# Shaping a minibinder against YedYZ, one side chain at a time

Let's begin with the starting design, a minibinder of 73 residues that could not be placed with confidence anywhere on its target. That target was the molybdopterin-dependent catalytic subunit of the DMSO/TMAO reductase YedYZ from Burkholderiales, or possibly one domain of it.

Here is the target: MKAATVLAEPTLSLSGHVPHPRQIDMAEIFQLKRRELGPTQVNCFTGRPVFSAQSYVGVRLIDLLDRSGFSSQPRSELKRCVVIAQGADDYQAIFSWNELYNADAGDGVLVVYERDGELLREPVGPLSLLATADRQLGPRHLRGLREIRVRLL

And here is the starting binder: DEFSFPKDYTPLQQAFYLIYYFAKYGMEDSPDFKELAALAERIQKLSPKEQKKYRKLLKKYQRRFRRRLAKRQ

Every structure and binding effect you will meet came from computation, and none from measurement. In each round, a script made one change to the best design so far, and the result was compared with that design.

## Round 1: F16V

The first change replaced F16, in the binder's first helix, with valine. Since the starting design had no settled position, the phenylalanine had no contacts we could trust.

The modelled interface improved dramatically, and F16V was carried forward. The binder now had a defined seat, with V16 nestled against target L7, A27 and F30. My inference is that this hydrophobic patch had room for a compact side chain, while the larger ring kept the helix from settling.

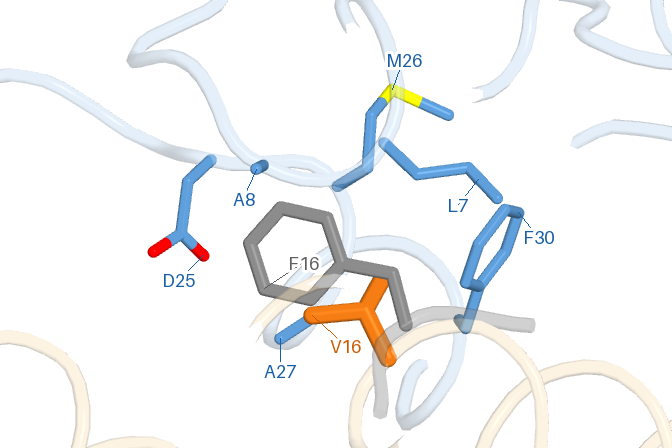
F16V beside target L7, M26, A27 and F30, with the old side chain in gray, the new one in orange and target residues in blue. In every panel, a dashed line is a polar contact in that particular model; the text counts only contacts that most of the models share.

## Round 2: K24E

Further along that helix, binder K24 became glutamate. The lysine had formed a salt bridge with target E114 and lain against target R34, despite their shared positive charge.

The modelled interface deteriorated sharply, so K24 stayed. The variant could no longer be placed reliably. You might have expected glutamate to pair with R34, but it probably mattered more that attraction to E114 had turned into repulsion.

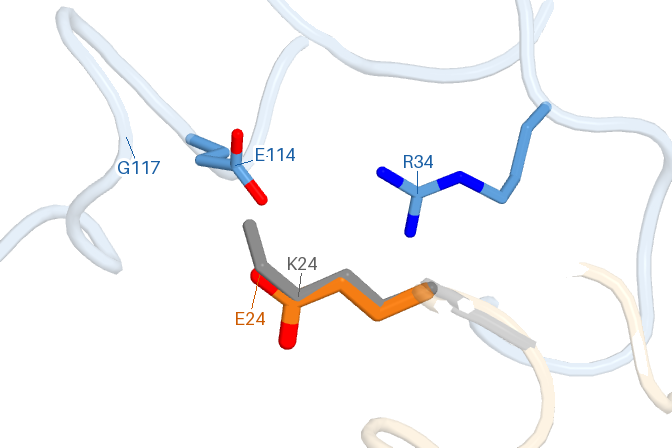
K24E laid onto the earlier design's pose, with target R34, E114 and G117.

## Round 3: Y20S

Next, Y20 in the binder's first helix became serine. Its ring had rested on target F30, Y113 and L119, and it had made a hydrogen bond to target E114.

This change brought a large deterioration in the modelled interface and was dropped. No dependable binding position remained. Serine has a hydroxyl too, but presumably it could neither cover that hydrophobic surface nor reach E114.

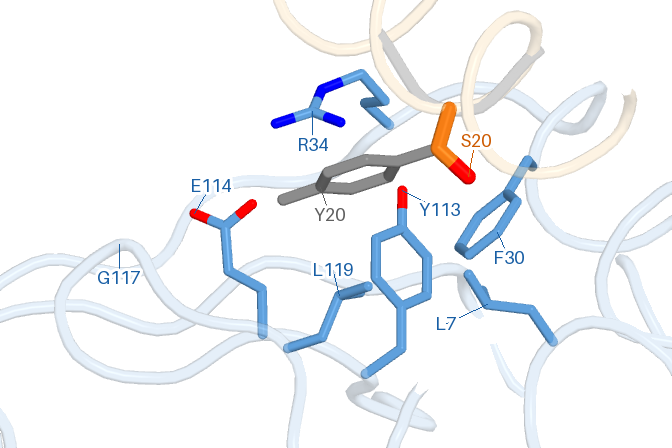
Y20S laid onto the earlier design's pose, with target F30, Y113, E114 and L119.

## Round 4: A23D

Binder A23, also in the first helix, had only grazed target F30 and R34. Here it became aspartate.

The modelled interface deteriorated badly, and alanine was retained. Again the binder's placement became uncertain. Even with R34 nearby, pushing a larger, charged group toward the F30 ring may have been costly, since a carboxylate resists being stripped of water.

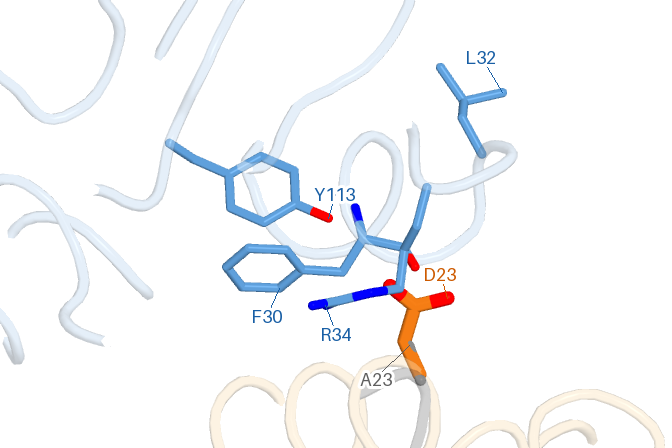
A23D laid onto the earlier design's pose, with target F30, L32, R34 and Y113.

## Round 5: Y20W

Now back to binder Y20, with its ring on target F30, Y113 and L119 and its hydrogen bond to E114. This time it became tryptophan.

The result was a steep deterioration of the modelled interface, so tyrosine remained. Like the serine variant, this one found no trustworthy position. Tryptophan is aromatic, but wider and without the terminal hydroxyl. Together, the two variants suggest that the site needed tyrosine's particular shape and polar reach.

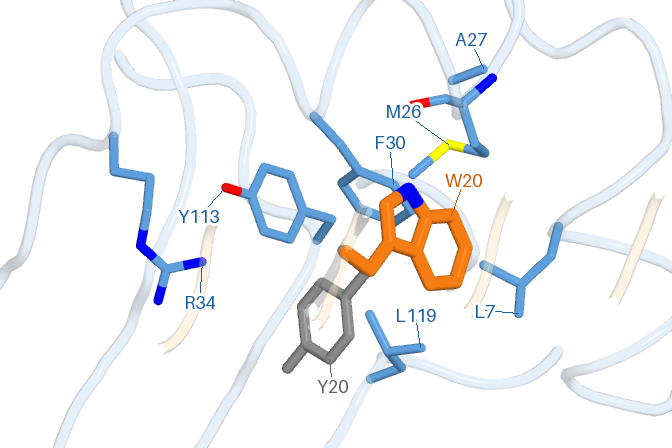
Y20W laid onto the earlier design's pose, with target L7, F30, Y113 and L119.

## Round 6: E28Q

In a loop of the binder, E28 had brushed target R34. It became glutamine, which is similar in shape but uncharged.

The modelled interface improved, and E28Q joined F16V in the best design so far. Q28 brushed R34 just as lightly, so the contacts did not explain the gain. Notice that charge pairing alone would have suggested keeping the glutamate.

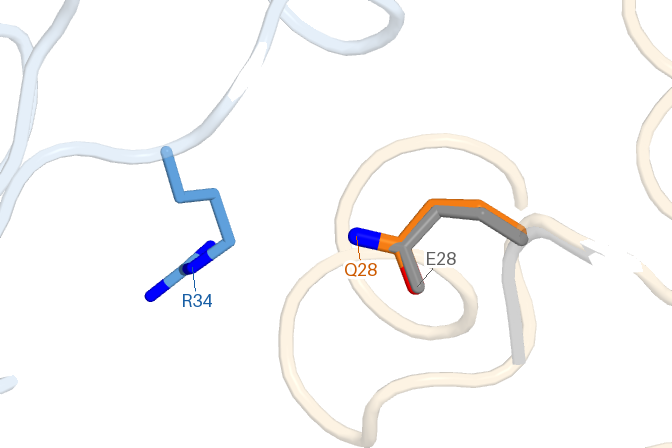
E28Q beside target R34.

## Round 7: L12Y

Near the start of the binder's first helix, L12 had leaned on target A8. Tyrosine took its place.

With this change the modelled interface improved, and L12Y was carried forward. Y12 gave up the A8 contact and instead skimmed target L7, E9 and D25. A long ring with a polar tip may have suited this partly greasy, partly acidic edge, though such light contacts make that a tentative reading.

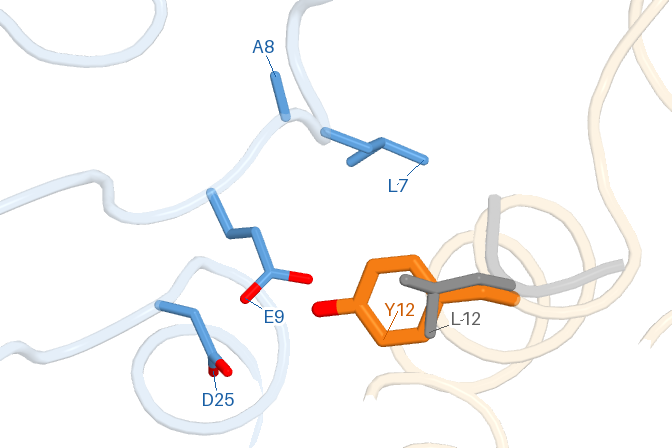
L12Y with target L7, A8, E9 and D25.

## Round 8: Q44K

Over in the binder's second helix, Q44 became lysine. The glutamine had hydrogen-bonded to target E9 and D25 while also lying against E9.

The modelled interface deteriorated, and Q44 was kept. K44 did form a salt bridge with D25, but it lost hold of E9. Apparently an amide that engaged both acidic residues was worth more than a charge paired with D25 alone.

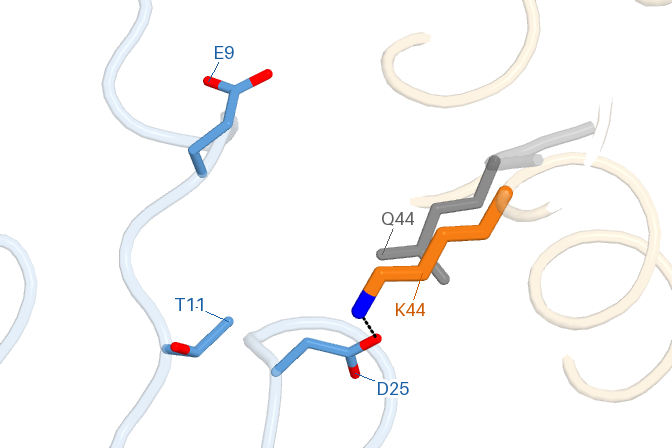
Q44K with target E9, T11 and D25.

## Round 9: Y12E

Binder Y12, lightly touching target L7, E9 and D25, was then changed to glutamate.

A severe deterioration of the modelled interface followed, leaving Y12 in place. E12 made no lasting contact with the target. The ring was gone, and the new negative charge was probably repelled by E9 and D25.

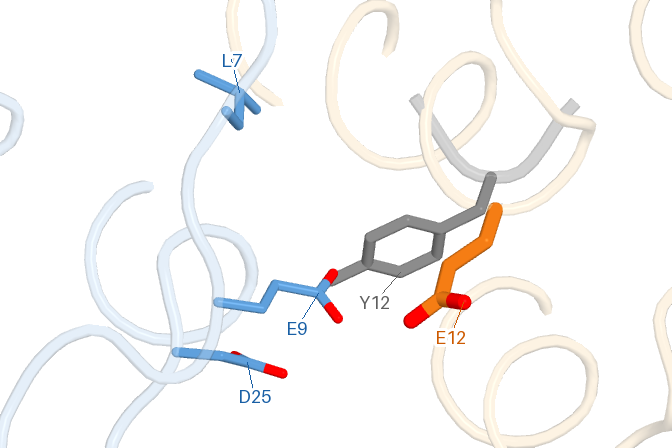
Y12E with target L7, E9 and D25.

## Round 10: P6E

P6 sat in the binder's opening loop, without any consistent target contact. It became glutamate.

The modelled interface was essentially unchanged, and the change was not adopted. E6 also stayed clear of the target, which probably explains why extra charge and backbone freedom mattered so little.

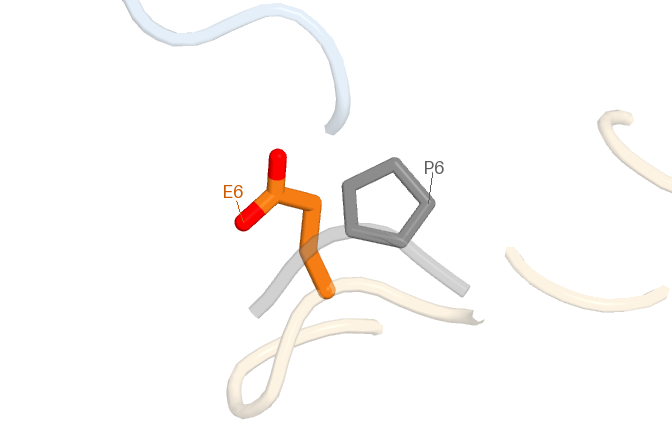
P6E, with no target residue close enough to be drawn.

## Round 11: R42K

In the binder's second helix, R42 became lysine, preserving the positive charge. The arginine had not regularly touched the target.

The modelled interface held steady, and R42 stayed. K42 did not engage the target either. Elsewhere, binder K24 gained a hydrogen bond to the backbone of target G117 and stopped resting on R34, a rearrangement with no evident net benefit.

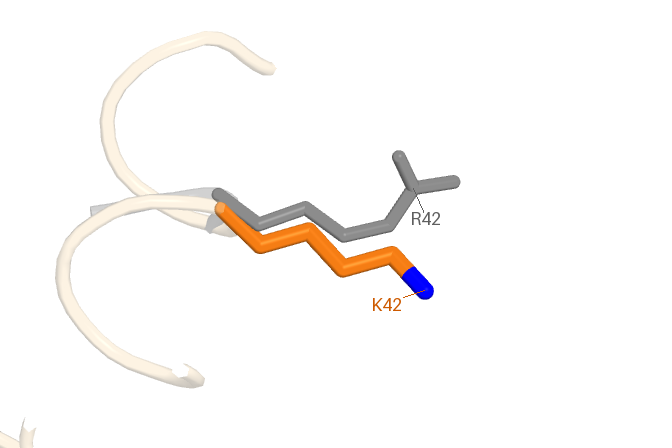
R42K, with no target residue near enough to appear.

## Round 12: K7P

Binder K7, another opening-loop residue with no persistent target contact, became proline.

This left the modelled interface about where it was, so the change was set aside. P7 remained off the target, although binder Y9 now lay against target A3 and hydrogen-bonded to its backbone. Proline may have redirected the loop, but the added contacts brought no clear gain.

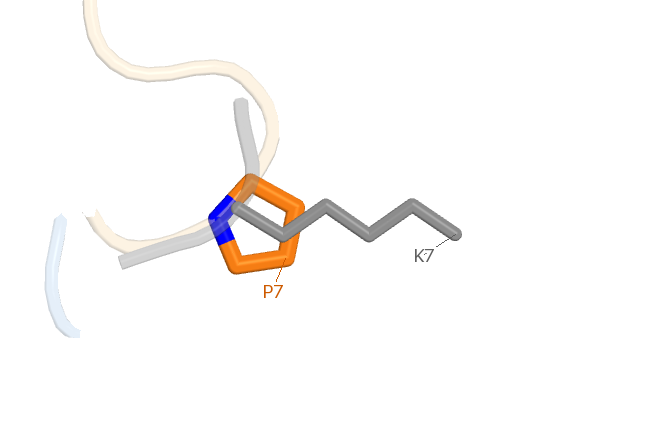
K7P, with no target residue within drawing range.

## Round 13: F33H

F33, in the binder's second helix, had lain against target Q31. It became histidine, a smaller and more polar ring.

The modelled interface deteriorated markedly, and F33 was retained. H33 still touched Q31, and binder Y9 even picked up contact with target A3, so the contacts alone did not account for the loss. Perhaps the position needed a broader, more hydrophobic face.

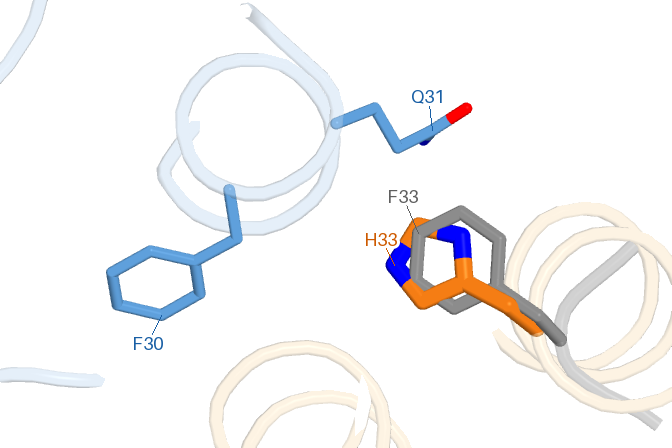
F33H with target F30 and Q31.

## Round 14: K24E

The change of binder K24 to glutamate came up again, now in a design carrying E28Q and L12Y. The lysine still lay along target R34 and formed its salt bridge with E114.

Once more the modelled interface deteriorated sharply, and lysine stayed. The binder lost its defined position, suggesting that the intervening gains could not offset a negative charge facing E114.

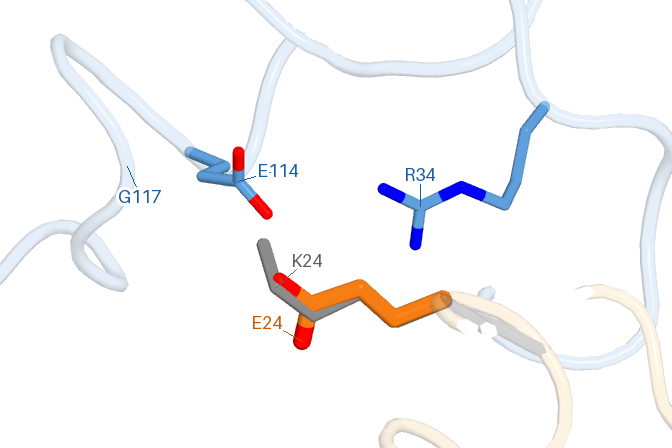
K24E laid onto the earlier design's pose, alongside target R34, E114 and G117.

## Round 15: Y12V

Here binder Y12, which had skimmed target L7, E9 and D25, became valine.

The modelled interface deteriorated, though less than with glutamate, and tyrosine was kept. V12 had no regular contact with the target. Valine probably lacked the reach but avoided the charge repulsion, which also fits tyrosine's earlier advantage over the shorter leucine.

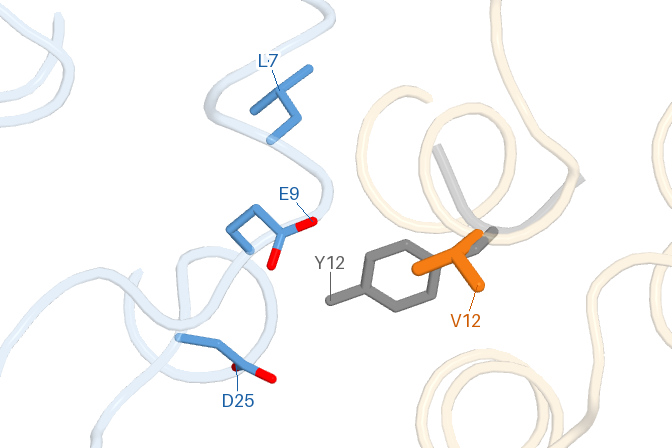
Y12V with target L7, E9 and D25.

## Round 16: F33M

Binder F33, the ring against target Q31, next became flexible methionine.

The change was discarded because the modelled interface deteriorated. M33 did not maintain contact with Q31, and a new hydrogen bond from binder K24 to the backbone of target G117 did not compensate. Hydrophobicity without a flat face seemed insufficient here.

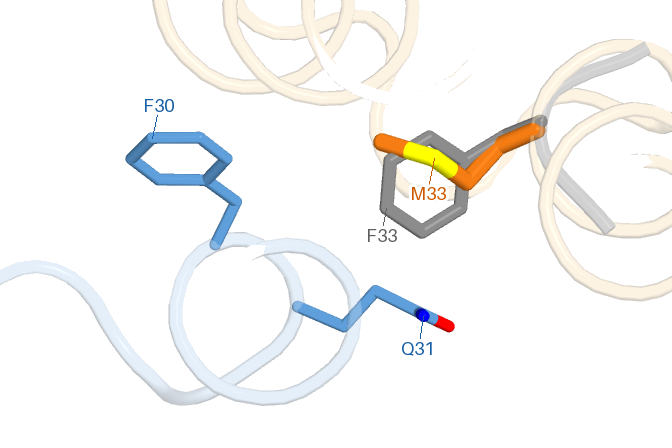
F33M with target F30 and Q31.

## Round 17: F33W

At the same position facing target Q31, binder F33 became the larger tryptophan.

The modelled interface came out much the same, so phenylalanine stayed. W33 preserved the Q31 contact, while binder K24 ceased to rest on target R34. Unlike position 20, this site appeared to accept a wider aromatic ring.

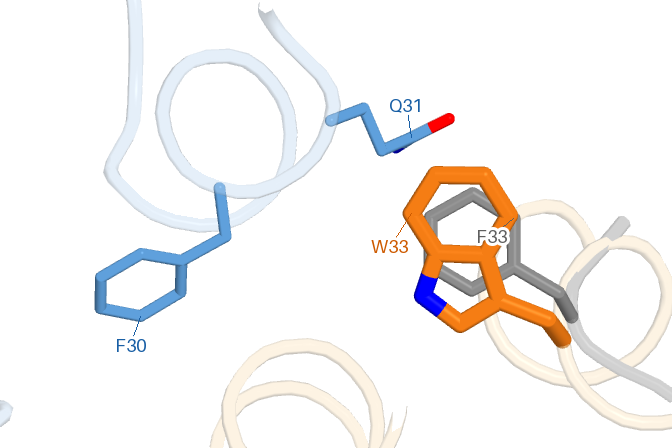
F33W with target F30 and Q31.

## Round 18: F33L

Leucine, branched and hydrophobic, then replaced binder F33 at its contact with target Q31.

The modelled interface deteriorated, and F33L was dropped. L33 still reached Q31, so merely touching that residue was not enough. The variants here together suggest a preference for a large, hydrophobic aromatic face: tryptophan offered one, leucine and methionine had no ring, and histidine's was small and polar.

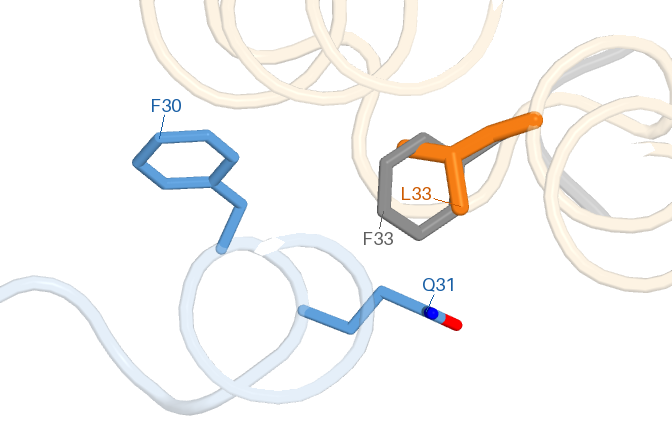
F33L with target F30 and Q31.

## Round 19: K24Y

Binder K24, resting on target R34 and paired with E114, became tyrosine. This removed the positive charge without reversing it.

The modelled interface deteriorated greatly, and K24 remained. Y24 still lay against R34, but the salt bridge was gone. Both replacements for this lysine lacked a positive charge, which points to pairing with E114 as its likely main contribution.

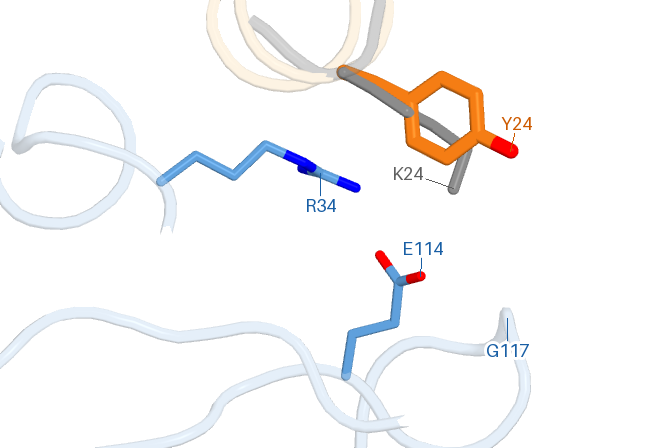
K24Y with target R34, E114 and G117.

## The design with F16V, E28Q and L12Y

The best design overall was the one reached in round 7, carrying F16V, E28Q and L12Y. Its modelled interface had improved greatly over the start and was predicted with confidence.

Here is its sequence: DEFSFPKDYTPYQQAVYLIYYFAKYGMQDSPDFKELAALAERIQKLSPKEQKKYRKLLKKYQRRFRRRLAKRQ

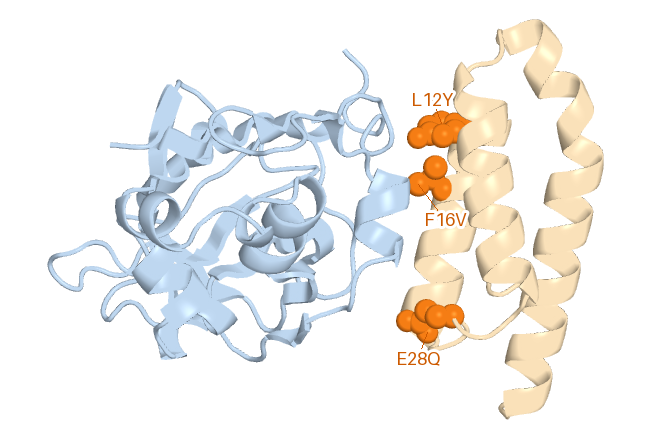
The whole final complex, with the target in pale blue, the binder in pale orange and the side chains that differ from the start as orange spheres.

So what did this target want from a binder? The predictions favored a first helix laid across a hydrophobic patch, with compact V16 against target L7, M26, A27 and F30, and Y20 covering target F30, Y113 and L119. Target E114 anchored the polar side, taking a hydrogen bond from binder Y20 and a salt bridge from K24. Binder Y9 and Q13 also rested on target L7, though neither was varied.

From the second helix, the predictions favored a large hydrophobic aromatic at position 33 against target Q31, and glutamine over lysine at 44 to engage both target E9 and D25. At the margins, they preferred tyrosine at binder position 12 and neutral glutamine at 28, while the changes at 6, 7 and 42 made little difference.

The things to avoid, as far as these predictions went, were phenylalanine at 16, serine or tryptophan at 20, a small polar ring or a nonaromatic side chain at 33, and acidic residues at 12, 23 or 24. Even beside target R34, the predictions favored keeping the positive charge on binder K24, within reach of target E114.